# Interface review of a minibinder against a DUF4180 domain-containing protein

The target was a DUF4180 domain-containing protein.

Target sequence: MEIKVDHKNGSKVAIIISDDIVINNVNDALDLLAVVHYDNGCEKMLVKKENINDDFFELKTGLAGEILQKYTNYHMKIAIVGEFEGYNSKSLNDFIYECNQGNNVFFKRTSAEALAELHGLKPV

Starting binder sequence: SERKEKIMRMINLAKDLKFFNMELDKIVGALQEYNEDSGLDEEIAEVLLEFAELAEAEDDEEKLEEIYMELIMALMQLYLESN

In silico complex, binder last:
Amino acid sequence: MEIKVDHKNGSKVAIIISDDIVINNVNDALDLLAVVHYDNGCEKMLVKKENINDDFFELKTGLAGEILQKYTNYHMKIAIVGEFEGYNSKSLNDFIYECNQGNNVFFKRTSAEALAELHGLKPV
Amino acid sequence: SERKEKIMRMINLAKDLKFFNMELDKIVGALQEYNEDSGLDEEIAEVLLEFAELAEAEDDEEKLEEIYMELIMALMQLYLESN
Repeated sequence: MEIKVDHKNGSKVAIIISDDIVINNVNDALDLLAVVHYDNGCEKMLVKKENINDDFFELKTGLAGEILQKYTNYHMKIAIVGEFEGYNSKSLNDFIYECNQGNNVFFKRTSAEALAELHGLKPV
Repeated sequence: SERKEKIMRMINLAKDLKFFNMELDKIVGALQEYNEDSGLDEEIAEVLLEFAELAEAEDDEEKLEEIYMELIMALMQLYLESN
């Protein structure tokens, strides 16, 4: 696992780079939060969808709810980059839409969109 | 029991979705989806249908919050009644 820090006008985003699952369970998510915050000085991270256990994207497992609530409560913003249109669950699609309307959890198709959102950069 | 575990997971799912500001009708929909996917329980389905109708009929956010609390209490009652 490698972390690159993206800087924009005093904002810092930790970009997580790996060929493997980085977030397999709640403990892995908390370990990552600690590395991002304490070792890299970031309160924002970008993670690719393929680096997250697929069970995260089944709401009934409770994995997404627990991880994302802990991240929100610890003031860690997260953007997940990947394709989300292939899911057949209405509840998951509604959850993704609602997260994207908020300020803490984002599901975006590209790293550029994710970085723009995490840095607070909105087109006029 | 499996029923108790299922109901507790439903309660936790509802609380998770509420934390992320999902509207009551969508929370009830997610619970209905879960109930169907985990082996349909008809008593739970009847309770969820009632709350789906209440959520649809109401636009007042304070009343919707009360209905959400009633949903949690109804699920807790089913939990306590399960062996």

All structures and outcomes here were computed, by comparing predicted interfaces, and none was measured.

## Helices 1 and 2 against target L59 to Q69

Round 1 made the edit D16Q in binder helix 1, where D16 rested on target G65 and hydrogen-bonded to target Q69. The variant was predicted to bind more tightly and became the reference, the design on which further edits were made. Q16 stayed on G65 but bonded to the backbone of target G62 instead, probably because glutamine reaches farther and can donate a hydrogen bond.

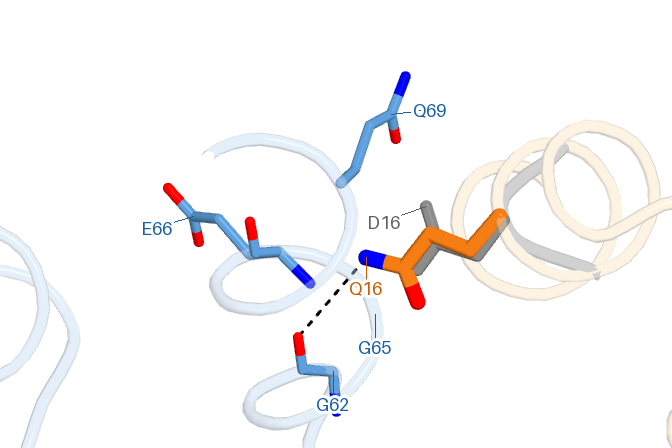
D16Q beside target G62, G65, E66 and Q69, with the old side chain gray, the new one orange and target residues blue. The close-ups each come from a single predicted structure, whose polar contacts are dashed; the text follows the consensus of the predictions, so the two can differ.

Round 2 tried L13I/L17P in helix 1, where L13 touched target L59 and L17 touched target F95. The pair was computed to be highly unfavorable, and the binder could not be placed reliably. Proline may have disrupted the helix, although the two edits were not tested separately.

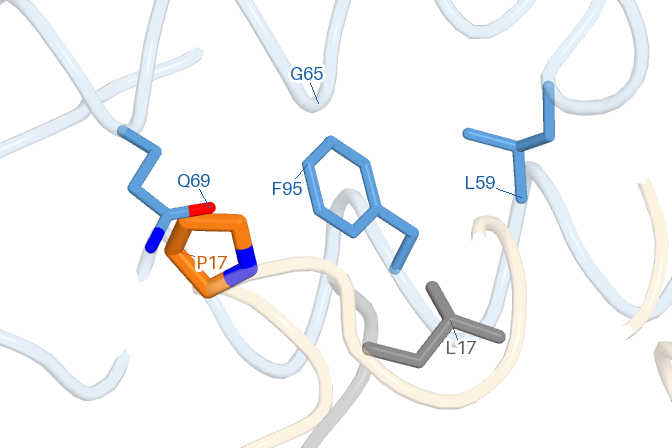
L17P laid onto the reference pose, near target L59, G65, Q69 and F95.

Round 3 introduced Y34M in helix 2, replacing a tyrosine that lay against target K60. This was predicted to be beneficial and was carried forward. M34 still met K60, and binder M22 gained contact with target D94. Flexible methionine may have fitted the lysine's hydrocarbon stem more comfortably than a rigid ring.

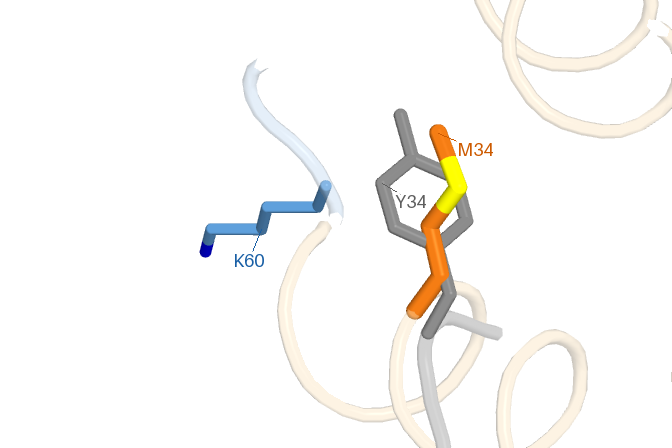
Y34M next to target K60.

## The end of helix 1 and the adjoining loop

Round 4 tested F20N, at a phenylalanine nestled against target L68, Q69 and F95. The variant was expected to be a much weaker binder. No dependable bound structure emerged, plausibly because a small polar amide could not replace the ring on this largely hydrophobic patch.

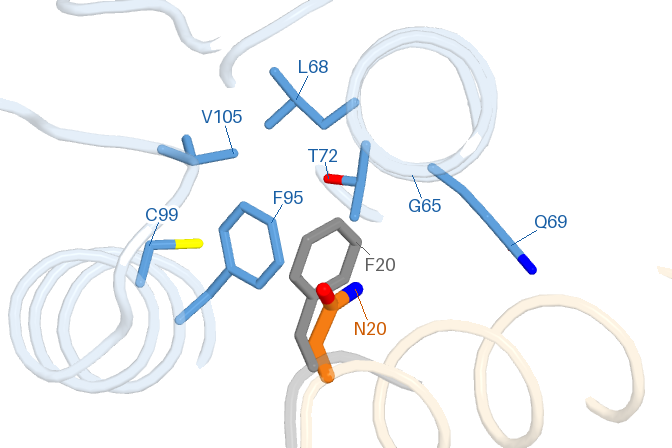
F20N laid onto the reference pose, among target residues including L68, Q69 and F95.

Round 5 combined Q16L/N21G. Binder Q16 engaged target G62 and G65, while loop residue N21 only grazed target E98. The combination was predicted to be strongly deleterious. L16 lay on target G65 and Q69 without the backbone bond, and G21 still grazed E98. Binder F20 lost target Q69, and binder E33 shifted its packing from target S91 to S89. The missing bond, a looser loop, or both could have been responsible.

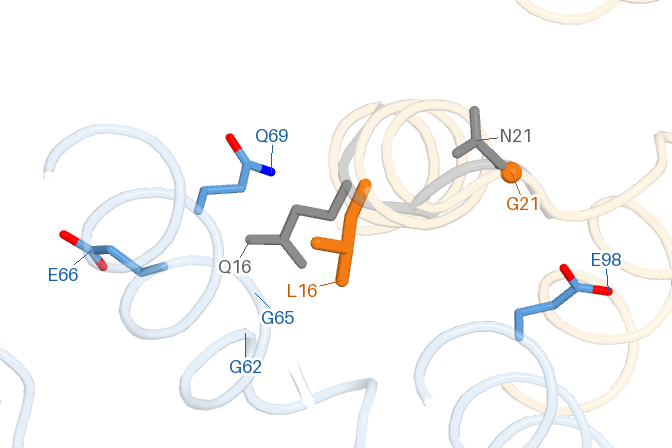
Q16L/N21G with target G62, G65, E66, Q69 and E98.

Round 6 replaced the same bonded glutamine and peripheral asparagine through Q16M/N21G. This variant was predicted to bind far more weakly. M16 touched target G65, Q69 and F95, and binder F20 reached target V105, but the G62 bond was again absent. Since both rounds included N21G, neither isolated the cost of a hydrophobic residue at position 16.

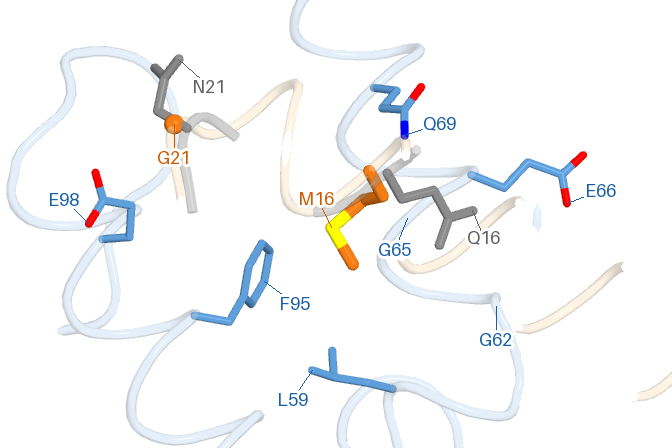
Q16M/N21G with target residues including G62, G65, Q69, F95 and E98.

Round 7 placed M22R in the loop, where methionine leaned on target D94, F95 and E98. The edit was computed to be very unfavorable and left the binding pose uncertain. Despite the nearby acids, a charged group probably suited the face of F95 poorly.

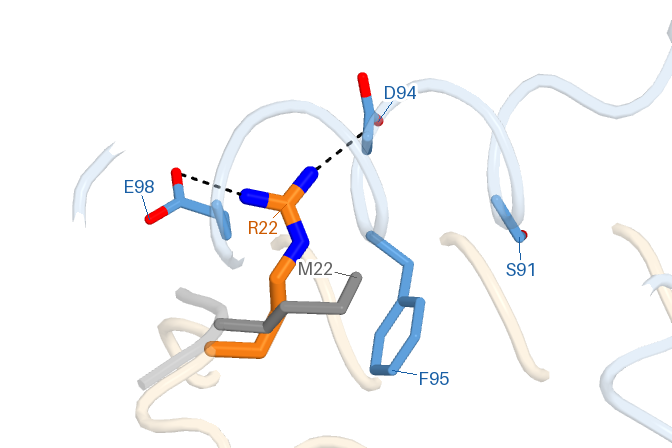
M22R near target S91, D94, F95 and E98.

## Helix 2 and the loop against the target's polar residues

Round 8 shortened a helix 2 side chain with E33D. Binder E33 hydrogen-bonded to target S89 and S91 and to the backbone of K90 and S91, and also packed against S91. Weaker binding was predicted. D33 merely brushed S91, suggesting that the same charge was insufficient without glutamate's reach.

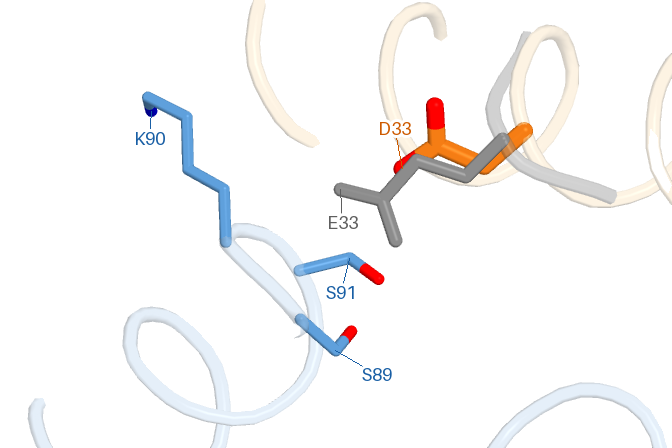
E33D facing target S89, K90 and S91.

Round 9 made E23P/S38D, in the loop and helix 2 respectively, where neither original residue had a consistent target contact. The variant was expected to be a stronger binder, and both edits joined D16Q/Y34M in the reference. P23 rested on target E98, D38 formed a salt bridge with target K60, and binder K26 gained one with E98. Proline may have stiffened the loop and removed repulsion from E98 while aspartate added attraction, but their contributions could not be separated.

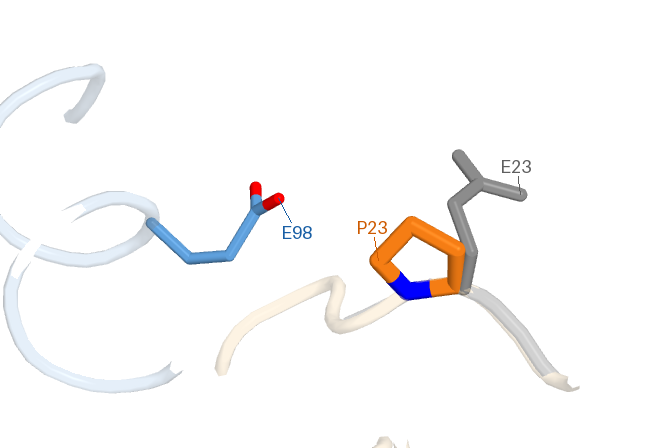
E23P beside target E98.

## The aromatic pair and the charged residues of helix 2

Round 10 tried F20L at the ring contacting target L68, Q69 and F95. It was predicted to be deleterious. L20 kept L68 and F95 but not Q69, and binder Q16 lost its bond to target G62. Binder F19 and K26 picked up packing against target N73 and E98, respectively. Leucine apparently offered suitable chemistry with too little surface.

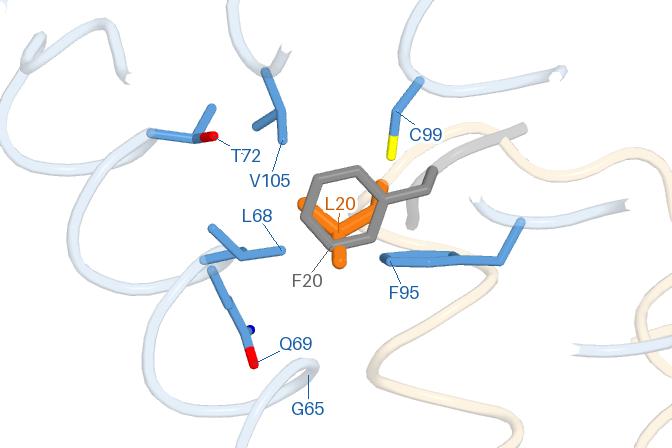
F20L among target residues including L68, Q69 and F95.

In round 11, E33L replaced the glutamate bonded to target S89, K90 and S91. Much weaker binding was predicted. L33 hardly reached S91, and the salt bridge from binder K26 to target E98 disappeared. Leucine's side chain cannot hydrogen-bond, so together with E33D this suggested a need for both polarity and length.

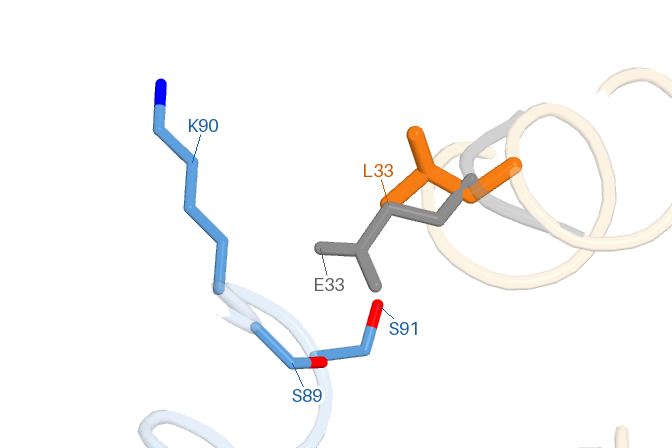
E33L opposite target S89, K90 and S91.

Round 12 tested K26I, at a lysine that lay along target D94 and paired with target E98. The change was computed to be strongly unfavorable. I26 retained only the D94 contact, pointing to the lost salt bridge as the likely cost.

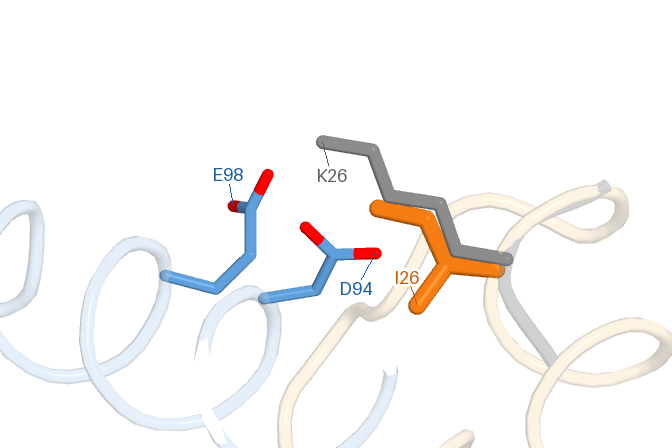
K26I with target D94 and E98.

Round 13 made F19L in helix 1, where the ring covered target Q69 and T72. The variant was expected to be a weaker binder. L19 touched Q69 alone and was probably too small to span both residues.

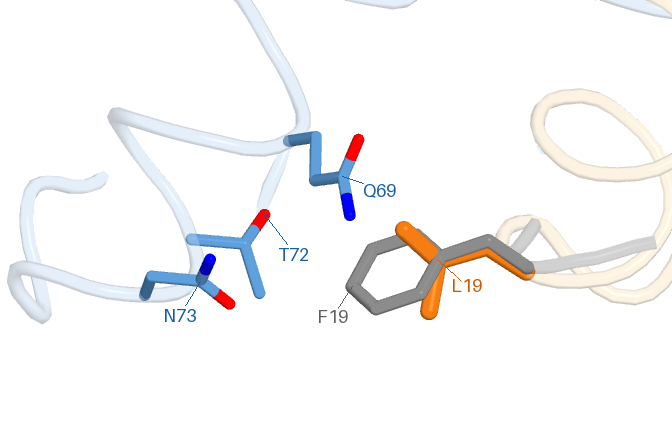
F19L near target Q69, T72 and N73.

## Around target F95, and binder helix 3

Round 14 applied F20N to the updated reference, in which F20 still met target L68, Q69 and F95. The edit was predicted to be highly deleterious. A pose was obtained this time, with N20 touching only F95, while binder Q16 lost its bond to target G62 and contacted target E66. Removing the ring seemed to unsettle its neighbor as well.

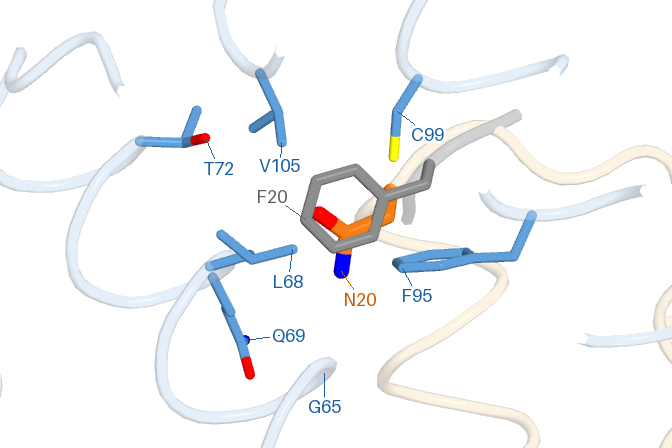
F20N with target residues including L68, Q69 and F95.

Round 17's neighbor position aside, round 15 introduced L17E at the leucine resting on target F95. This design was predicted to bind far more weakly. E17 left F95 and only skimmed target L59, while binder E33 moved its packing from target S91 to S89. Burying a carboxylate against the ring was presumably too costly.

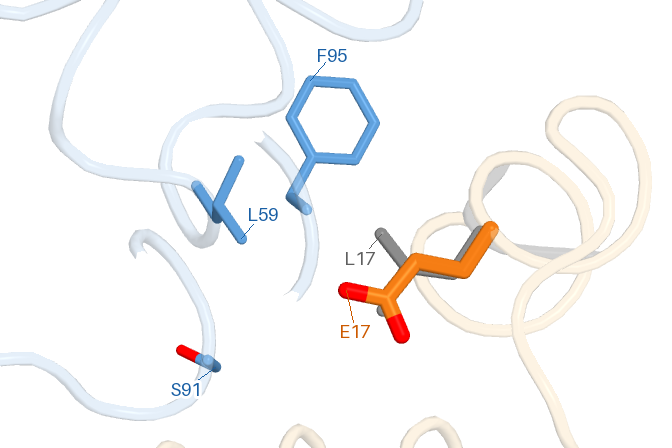
L17E beside target L59, S91 and F95.

Round 16 made L49E in helix 3, at a residue with no persistent target contact. It was predicted to be neutral and was not kept. E49 likewise made no lasting contact, which probably explained the indifference.

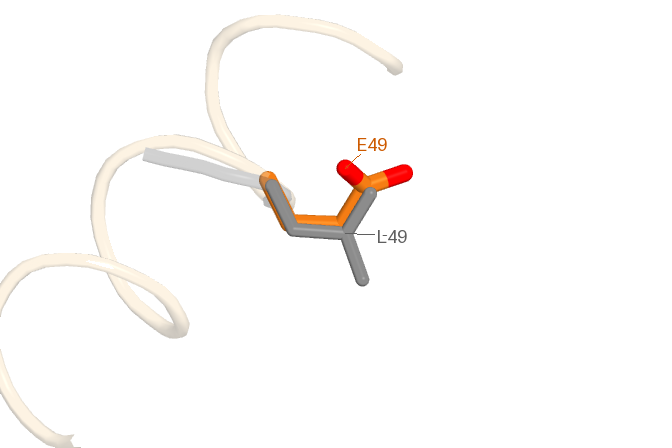
L49E, with no target residue close enough to be drawn.

## Helix 1 against target G65 and its neighbors

Round 17 tried F20H, putting a different ring where phenylalanine contacted target L68, Q69 and F95. The swap was computed to be very unfavorable. H20 kept L68 and F95 and hydrogen-bonded to the backbone of target G65, and binder F19 reached target N73. The new bond apparently did not repay the loss of Q69 and the burial of a polar ring.

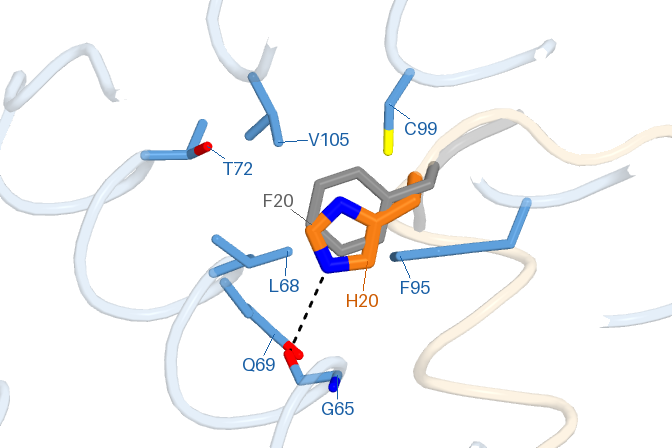
F20H among target residues including G65, L68, Q69 and F95.

Round 18 tested F20M at the same three-residue patch. The variant was predicted to bind more weakly. M20 touched target L68, F95 and V105 but not Q69, and binder K26 added packing against target E98. Like leucine, methionine cost less than the polar replacements, suggesting that hydrophobicity mattered most and phenylalanine's shape added to it.

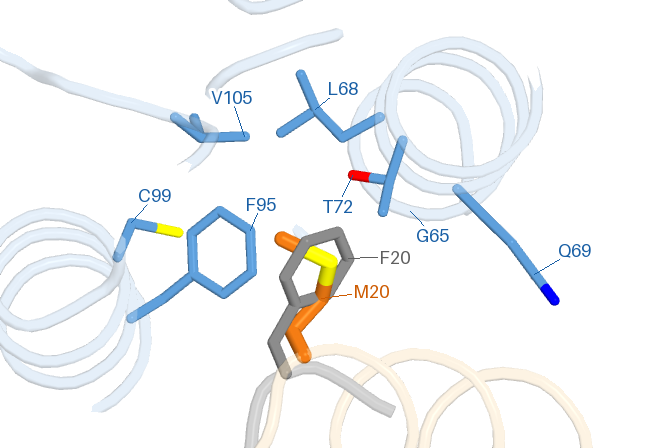
F20M with target residues including L68, Q69, F95 and V105.

Round 19 made Q16K, where glutamine sat on target G65 and bonded to the G62 backbone. It was predicted to be strongly deleterious. No reliable pose remained, so contacts could not explain the result, though a charged amine may have been hard to accommodate so close to the target's backbone.

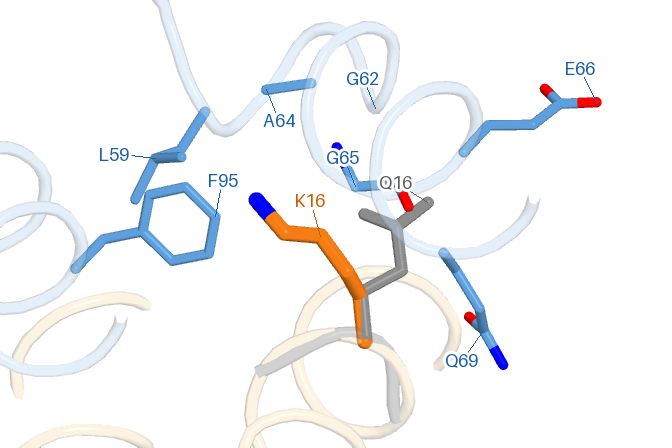
Q16K laid onto the reference pose, near target residues including G62, G65 and Q69.

## The interface as a whole

The best design was the reference from round 9, carrying D16Q/E23P/Y34M/S38D. It was expected to be a much stronger binder than the start, and its interface was predicted with confidence.

Final binder sequence: SERKEKIMRMINLAKQLKFFNMPLDKIVGALQEMNEDDGLDEEIAEVLLEFAELAEAEDDEEKLEEIYMELIMALMQLYLESN

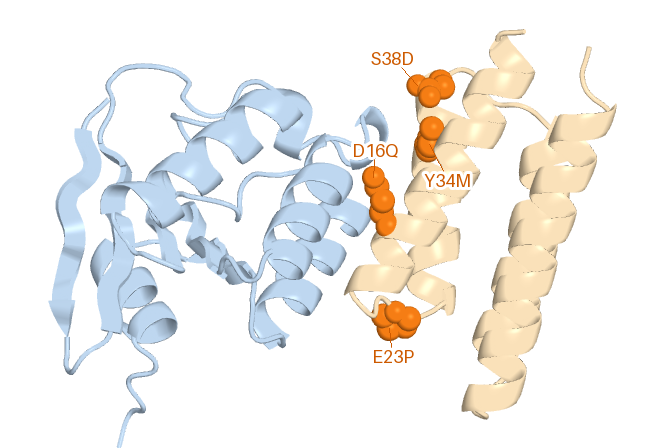
The final complex, with the target pale blue, the binder pale orange and side chains that differ from the start as orange spheres.

The predictions favored a hydrophobic center, with binder L17, F20 and M22 gathered around target F95 and binder F19 spanning target Q69 and T72. Phenylalanine outranked every replacement tried at positions 19 and 20. Binder L13 covered target L59 but was never edited alone.

Around that center, they favored polar side chains matched to their partners: glutamine at binder position 16 for the target's G62 backbone, lysine at 26 for target E98, and glutamate at 33 for target S89 to S91. Methionine was preferred to tyrosine at 34, against target K60. Binder P23 and D38, meeting target E98 and K60, were supported only as a pair.

The predictions argued against polar or charged replacements at binder positions 17, 20 and 22, smaller side chains at 19 and 20, lysine at 16, removing the charge at 26, and shortening or removing the acid at 33. L17P and N21G also warranted caution, although each appeared only alongside another edit.